# Fitting a minibinder to a Spiroplasma phosphoribosyltransferase domain

The surface this binder covered was a patchwork of helices and loops, with exposed aromatic rings set among charged side chains and backbone groups available for hydrogen bonding. It belonged to a phosphoribosyltransferase domain-containing protein from Spiroplasma.

Target sequence: MNLTKETNFRMIEQDLLEIPCYFYGYFKSPGLATYPELLWVNDDYNLIKTKDLDDENCLRIANNLFLLGQKFDLFQQFDYFIMMPLKSTSISSLEKIILKLIGIIESNLAIKIKLINDLFLVENYRKFWENRLNLNERKNEISNKIILKPNYQHFFDSKNIIIIDDVVSTGTSIAKIAATLKDSNTNLNVTSIAYGSVYQWEKIYT

Starting binder, 74 residues: MKKKYTKEEVDKKIDELYDELVEEFENSPFGKGDPSDNDIFYDSLGAKILLLVKKYPYNPEFEKAFKKFKKDFL

Predicted starting complex, target first:
């Protein structure tokens, strides 16, 4: 299977932001039918959600992200990787994958990669589905409970960053993190990478 | 025979889908409810509501409920 903009790219459009998002495969949400012509990453995502991701699978997943970034020339002109925050159950697996990816990039492209994974002070937030939060309520919960550390104000002025996540669905979390960073940093360019994206079933309906 | 569903009956079916999906997610690796897990939850619920629209194509209240859900939650 070839990586293409038709099948491995989406634009996250929220809050007057447009954030490119490149992804390796599709994540089948519970309750949806499979489409055998698509690459599905559900098994790998289950591995990522465990804290026991072994080195072989970690390297395989990192190599797949490297192929994605190479296909779309994402790793040549950026200043920082940003690890997507708020990963209570998968934080160590996602970080391990990103560190492996950095090693691959630095080896193949002879550059040094800067990773930032400590952007925010995080207060406890409500589990959204237990509280039936609508879109605006979910966005407000994030902005009210997730506070950018002061040392990152103006830190990303005129920089290019890549936000890395395991799976993106609505893109609300990425968009809110990007908005928070852009509010405190001028002329910031944001791109995102995810291992998986939820299949956009609305394209079939509408 | 094609039954017409009221808004209230459609809302009840959607509440049943909601509760069913909560049970599924709570018993899965998504059970911690990280923000990305919650995004996946609401996207999945939208897809299930769309399947109701397709199952009941002659009942406009399902499409109305889907459009409202998409606007309010997605």
């Amino acid at each position: 299977m070839n990586l293409t903009k038709e099948t491995n790219f989406r634009m996250i459009e929220q809050d007057l932001l447009e954030i490119p998002c490149y992804f390796y495969g599709y994540f089948k949400s519970p309750g949806l039918a499979t489409y055998p012509e698509l690459l599905w990453v559900n098994d790998d995502y289950n591995l990522i959600k465990t804290k026991d991701l072994d080195d072989e699978n970690c390297l395989r997943i990192a190599n797949n992200l490297f192929l994605l970034g190479q296909k779309f020339d994402l790793f040549q002109q950026f200043d920082y990787f940003i690890m997507m925050p708020l990963k209570s159950t998968s934080i160590s697996s996602l970080e391990k994958i990103i560190l492996k990816l950095i090693g691959i990039i630095e080896s193949n492209l002879a550059i040094k990669i800067k990773l930032i994974n400590d952007l925010f002070l995080v207060e406890n937030y409500r589990k959204f589905w237990e509280n039936r939060l609508n879109l605006n309520e979910r966005k407000n919960e994030i902005s009210n409970k997730i506070i950018l550390k002061p040392n990152y104000q103006h830190f990303f002025d005129s920089k290019n960053i890549i936000i890395i996540d395991d799976v993106v669905s609505t893109g609300t979390s990425i968009a809110k993190i990007a908005a928070t960073l852009k509010d405190s940093n001028t002329n910031l360019n944001v791109t995102s990478i995810a291992y998986g994206s939820v299949y956009q079933w609305e394209k079939i309906y509408t | 025979m094609k039954k017409k569903y009221t808004k209230e009956e459609v809302d009840k079916k959607i509440d049943e889908l909601y509760d069913e999906l909560v049970e599924e997610f709570e018993n899965s690796p998504f059970g911690k409810g990280d923000p990305s897990d919650n995004d996946i939850f609401y996207d999945s619920l939208g897809a299930k509501i769309l399947l109701l629209v397709k199952k009941y194509p002659y009942n406009p209240e399902f499409e109305k409920a889907f459009k409202k859900f998409k606007k309010d939650f997605l």

The structures and binding effects described here, however plausible, were computed and not measured. Each variant was built from and compared with the current lead, meaning the best design up to that point.

## The central helix and its neighbors

The first variant put arginine in place of Phe41 and valine in place of Leu50, both in the binder's central helix. Phe41 had rested against the target's Trp129, and Leu50 against its Trp201 and Tyr205. Predicted affinity was about the same, so the starting design remained the current lead. Both new side chains kept those partners, although binder Glu26 lost its bonds to target Lys127 and Trp129.

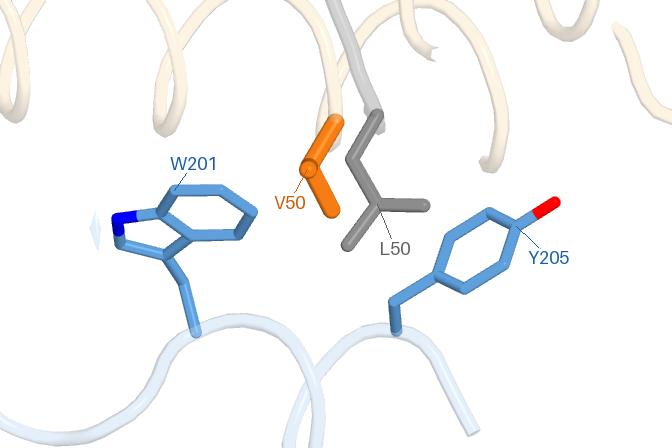
Valine (orange) in place of the binder's Leu50 (gray), with target Trp201 and Tyr205 in blue. Dashes in these pictures mark polar contacts in a single prediction; the discussion ignores those that don't recur across predictions.

Next came valine in place of Glu26 and glutamate in place of Ile40. Glu26 had formed a salt bridge with target Lys127 and a hydrogen bond with Trp129, while Ile40 touched target Phe27 and Val167 and bonded through its backbone to Ser169. The pair was predicted to impair binding and was dropped. No reliable bound structure emerged, and neither replacement could be singled out.

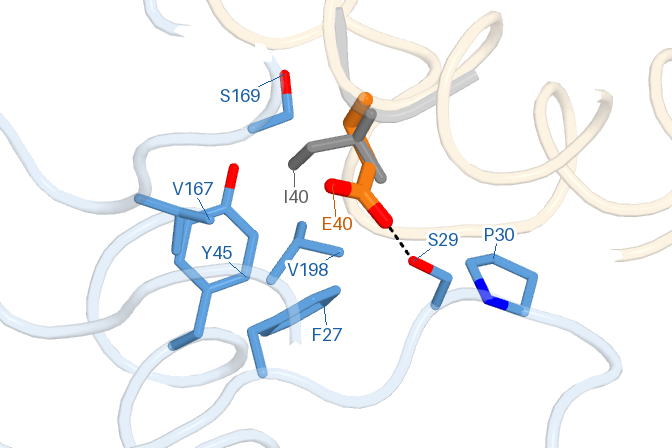
Glutamate in place of binder Ile40, near target Phe27, Val167 and Ser169.

Lysine in place of Ile40 altered that contact with target Phe27 and Val167 on its own. Predicted affinity decreased, and the binder's placement was again uncertain. Since variants carrying either charge fared poorly, this hydrophobic patch probably favored a nonpolar partner.

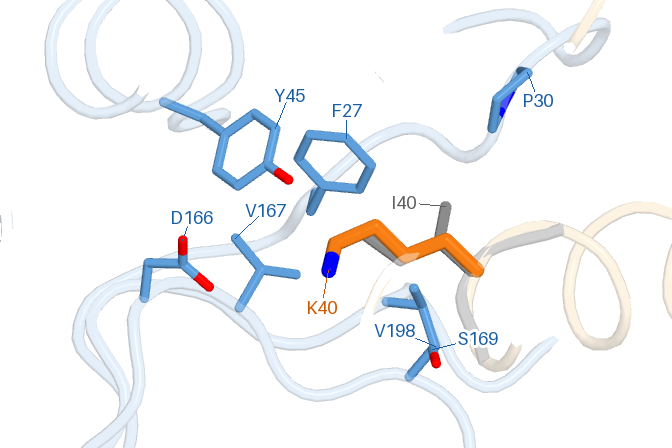
Lysine in place of binder Ile40, near target Phe27, Tyr45 and Val167.

Aspartate in place of Ser36 changed a residue that had hydrogen-bonded to target Lys87. Predicted binding hardly moved, and serine stayed. The aspartate formed a salt bridge with that lysine but lay near the target's negatively charged Asp165 and Asp166, so attraction and repulsion may have cancelled.

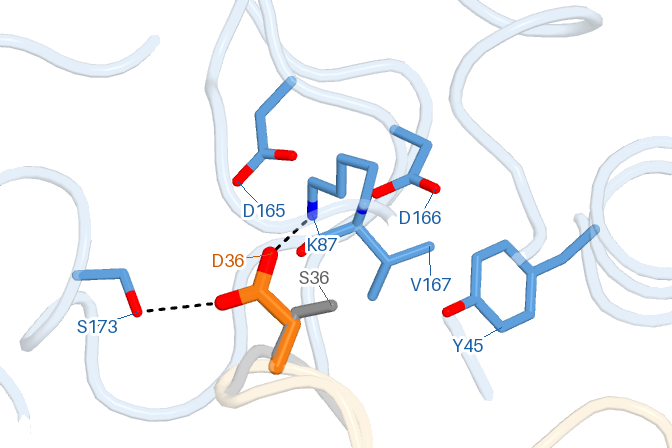
Aspartate in place of binder Ser36, with target Lys87, Asp165 and Asp166.

## The flanking helices and the target's tryptophans

In the binder's third helix, tyrosine in place of Phe66 added a hydroxyl to a ring that had leaned on target Trp201. The variant was expected to bind about equally well and was not kept. The tyrosine instead touched and hydrogen-bonded to target Glu202, apparently an even trade.

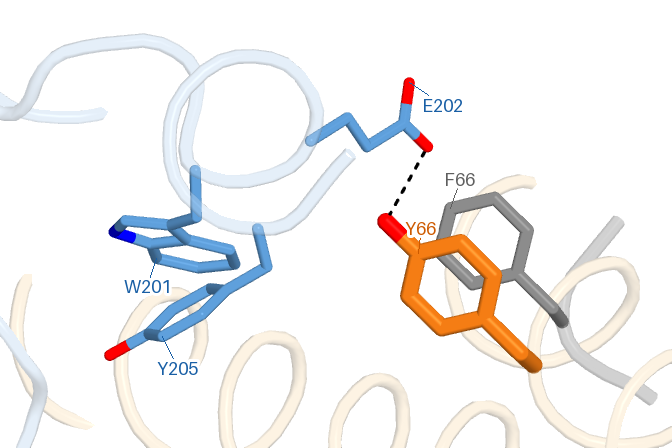
Tyrosine in place of binder Phe66, beside target Trp201, Glu202 and Tyr205.

In the first helix, leucine went in place of Glu24, which had only grazed target Pro30. Predicted affinity was essentially unchanged, and the current lead stood. Leucine made equally little contact, suggesting that this position was too peripheral for a hydrophobic side chain to help.

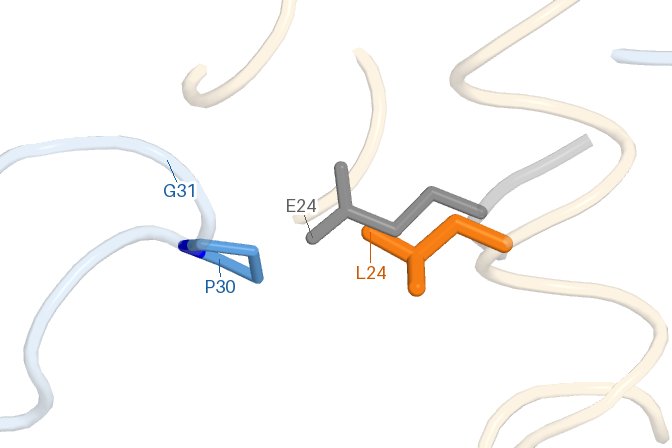
Leucine in place of binder Glu24, near target Pro30 and Gly31.

Another variant carried tryptophan in place of Tyr18, which had lain against target Trp129 and Arg132 and hydrogen-bonded to the backbone of the former. This replacement was predicted to improve binding, and the variant became the current lead. Tryptophan retained only the Arg132 contact. A broader ring may have suited arginine's flat, positively charged group, but the contacts alone did not explain the gain.

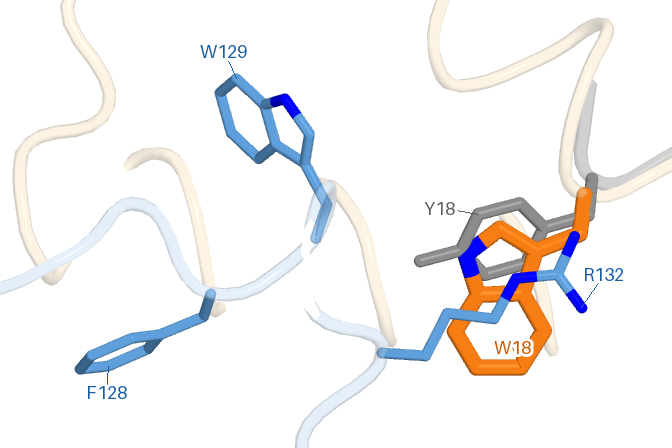
Tryptophan in place of binder Tyr18, with target Phe128, Trp129 and Arg132.

At the binder's C-terminus, tryptophan went in place of Leu74, a neighbor of target Trp201. The result was expected to be a weaker binder, so leucine stayed. The new ring reached target Thr170 as well as Trp201, and its bulk may have cost more than the added contact returned.

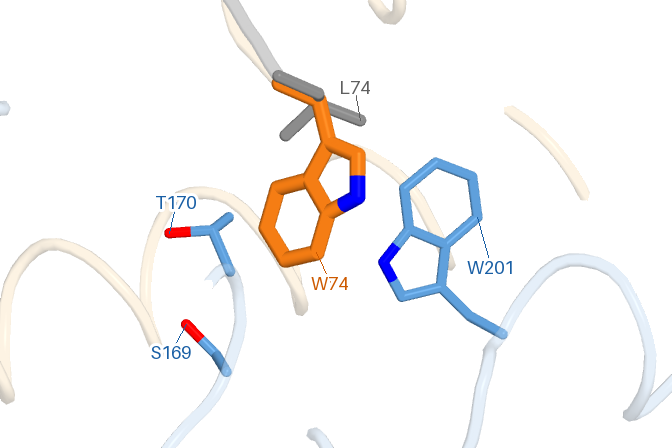
Tryptophan in place of binder Leu74, near target Thr170 and Trp201.

Phenylalanine in place of Leu50 was then combined with tyrosine in place of Phe73. Leu50 had touched target Trp201 and Tyr205, while Phe73 lay along target Leu133 and Asn134, its backbone bonded to Arg138. Predicted affinity increased greatly, and both replacements joined Trp18 in the current lead.

Each new residue kept its predecessor's partners. Elsewhere, binder Gly33 gained a hydrogen bond to target Tyr125, and binder Asp34 switched from the backbone of target Ser88 to that of Lys87. An aromatic ring at position 50 plausibly suited its aromatic neighbors, but the credit could not be divided between the replacements.

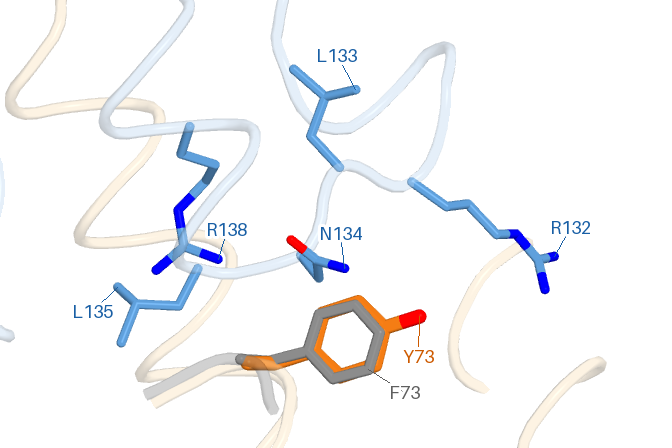
Tyrosine in place of binder Phe73, alongside target Leu133, Asn134 and Arg138.

## The binder's loop and the central helix

Alanine in place of Gly31 came together with alanine in place of Lys48. The glycine's backbone had bonded to target Lys127, while the lysine only brushed target Pro30 and Gly31. Together they were predicted to impair binding, and neither was kept. The backbone bond survived and Ala48 made no lasting contact, but the loop bonds recently gained by binder Gly33 and Asp34 disappeared. The loop may have needed glycine's flexibility, though this variant did not isolate that effect.

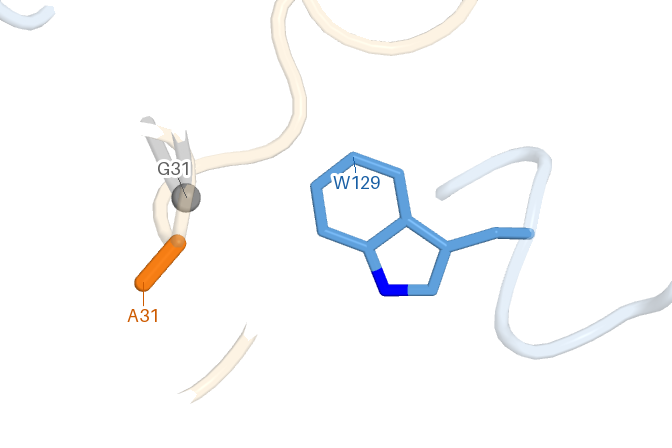
Alanine in place of binder Gly31, shown with target Trp129.

Phenylalanine in place of Leu51 enlarged a side chain that had scarcely reached the target's Gly31. Predicted affinity decreased. The ring met target Leu32 and Tyr205, but binder Asp43 lost a hydrogen bond to target Ser29, perhaps because the extra bulk nudged the helix.

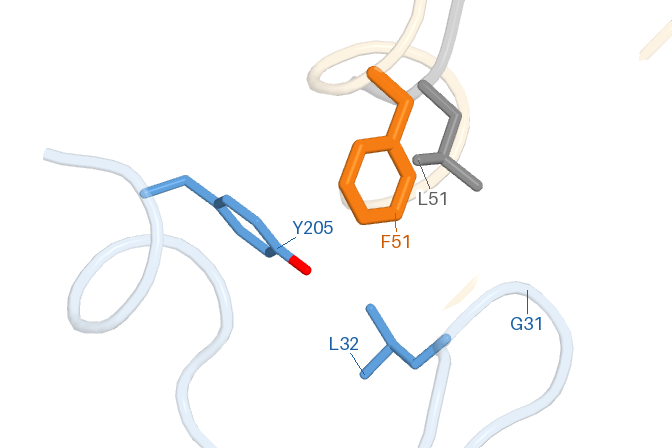
Phenylalanine in place of binder Leu51, near target Gly31, Leu32 and Tyr205.

Aspartate was tried in place of Asn38, which had nestled against target Phe128 and Trp129 and hydrogen-bonded to the Phe128 backbone. This variant was expected to be a much weaker binder. Aspartate touched the same residues but lost the hydrogen bond, and neighboring binder Asp39 lost its bond to the backbone of target Ser173. Asparagine's amide can donate a hydrogen bond to a backbone carbonyl, whereas a charged aspartate cannot, which probably explained the penalty despite their similar shapes.

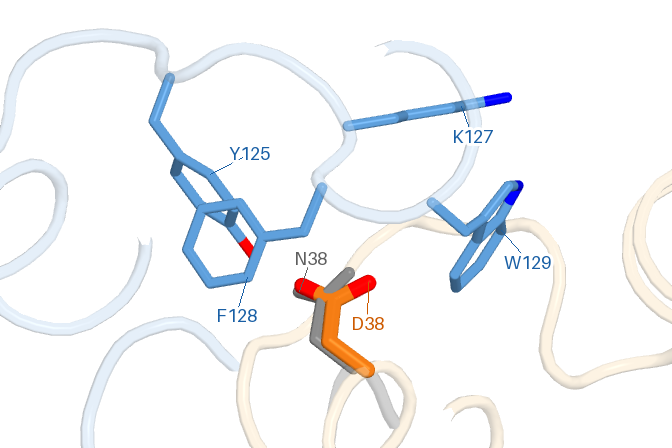
Aspartate in place of binder Asn38, beside target Phe128 and Trp129.

## Around the target's Leu133, Tyr125 and Leu86

Asparagine in place of Tyr73 changed the binder residue lying along target Leu133 and Asn134. The replacement was predicted to impair binding, and tyrosine stayed. The backbone bond to target Arg138 remained, but the contacts with Leu133 and Asn134 vanished, suggesting that the small amide could not cover the same surface as a ring.

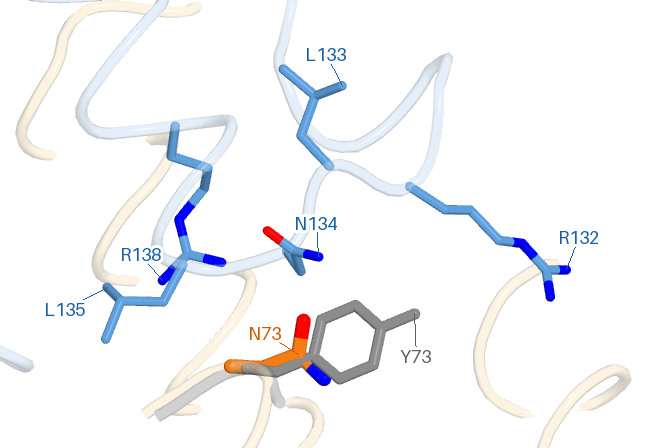
Asparagine in place of binder Tyr73, with target Leu133, Asn134 and Arg138.

At the start of the central helix, leucine went in place of Pro35, which in the current lead only skimmed target residues including Met84, Tyr125 and Ile146. Predicted affinity increased, making this variant the current lead. Leucine settled among the target's Met84, Tyr125, Phe128, Ile142, Ile146, Ser173 and Ile177, and its backbone hydrogen-bonded to Tyr125. It probably filled a largely hydrophobic pocket that proline was too compact to occupy.

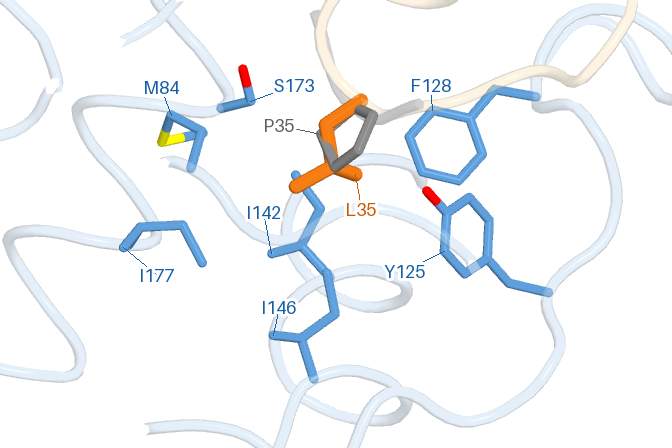
Leucine in place of binder Pro35, among target Met84, Tyr125, Phe128, Ile142 and Ile146.

Glutamine in place of Tyr73 revisited the contact with target Leu133 and Asn134. The variant was expected to be a weaker binder. Glutamine still touched Asn134 and added a side-chain hydrogen bond to target Arg138, but lost Leu133. Both amides tried here gave up that leucine while both aromatic residues held it, so covering it probably mattered more than the added bond.

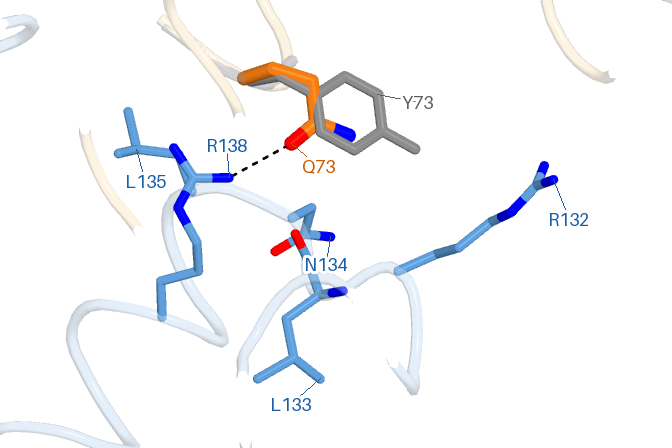
Glutamine in place of binder Tyr73, near target Leu133, Asn134 and Arg138.

In the binder's loop, tyrosine went in place of Asp34, which had touched target Leu86 and hydrogen-bonded to Ser90 and the Lys87 backbone. Predicted affinity decreased, and aspartate stayed. Tyrosine kept Leu86 and reached target Lys49, Ser92 and Asp166, trading the old hydrogen bonds for one to Ser92. Although some bonds formed elsewhere, binder Gly31 lost its bond to target Lys127, and binder Leu35 lost its bond to target Tyr125 and its contact with Phe128. The large ring may have displaced the loop.

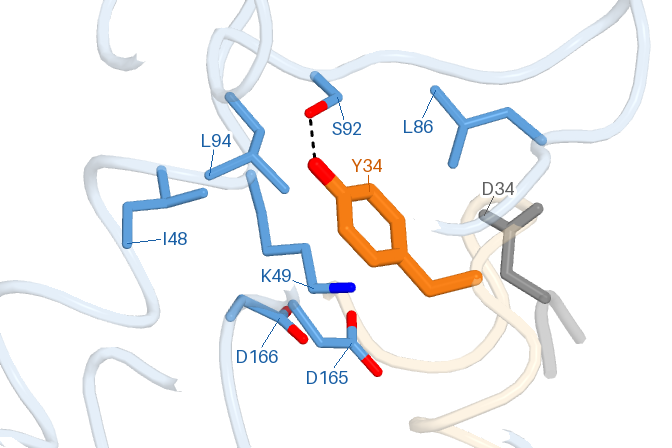
Tyrosine in place of binder Asp34, among target Lys49, Leu86, Ser92 and Asp166.

## The whole interface

The best design carried tryptophan in place of Tyr18, leucine in place of Pro35, phenylalanine in place of Leu50 and tyrosine in place of Phe73. It was expected to be a much stronger binder than the starting design, and its interface was modelled with confidence.

Its sequence: MKKKYTKEEVDKKIDELWDELVEEFENSPFGKGDLSDNDIFYDSLGAKIFLLVKKYPYNPEFEKAFKKFKKDYL

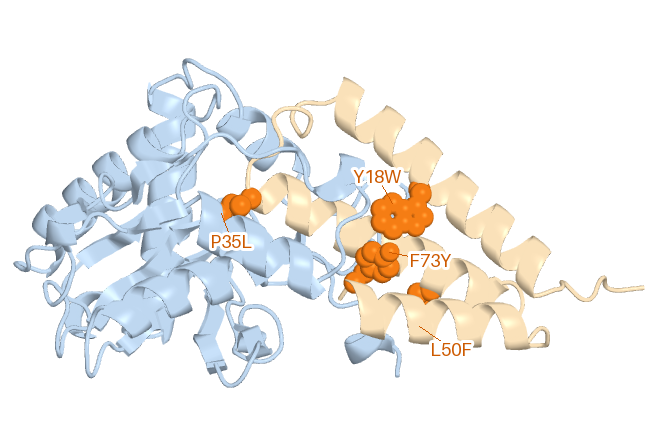
The final complex, with the target pale blue, the binder pale orange and the changed side chains as orange spheres.

The predictions favored a central helix with leucine at binder position 35 to fill the hydrophobic pocket, asparagine at 38 to bond with the target's Phe128 backbone, and a nonpolar residue at 40 against target Phe27 and Val167. Around that core, they favored tryptophan at 18 beside target Arg132 and a ring at 73 over target Leu133. Phenylalanine at 50, against target Trp201, was supported only in combination with tyrosine at 73.

Binder positions 24, 36 and 66 tolerated the replacements tried. The predictions argued against charge at 40, amides at 73 and especially aspartate at 38. They also favored leaving the loop's Asp34, and possibly its Gly31, alone. Large rings at 34, 51 and 74 all reached more of the target, yet each lowered predicted affinity.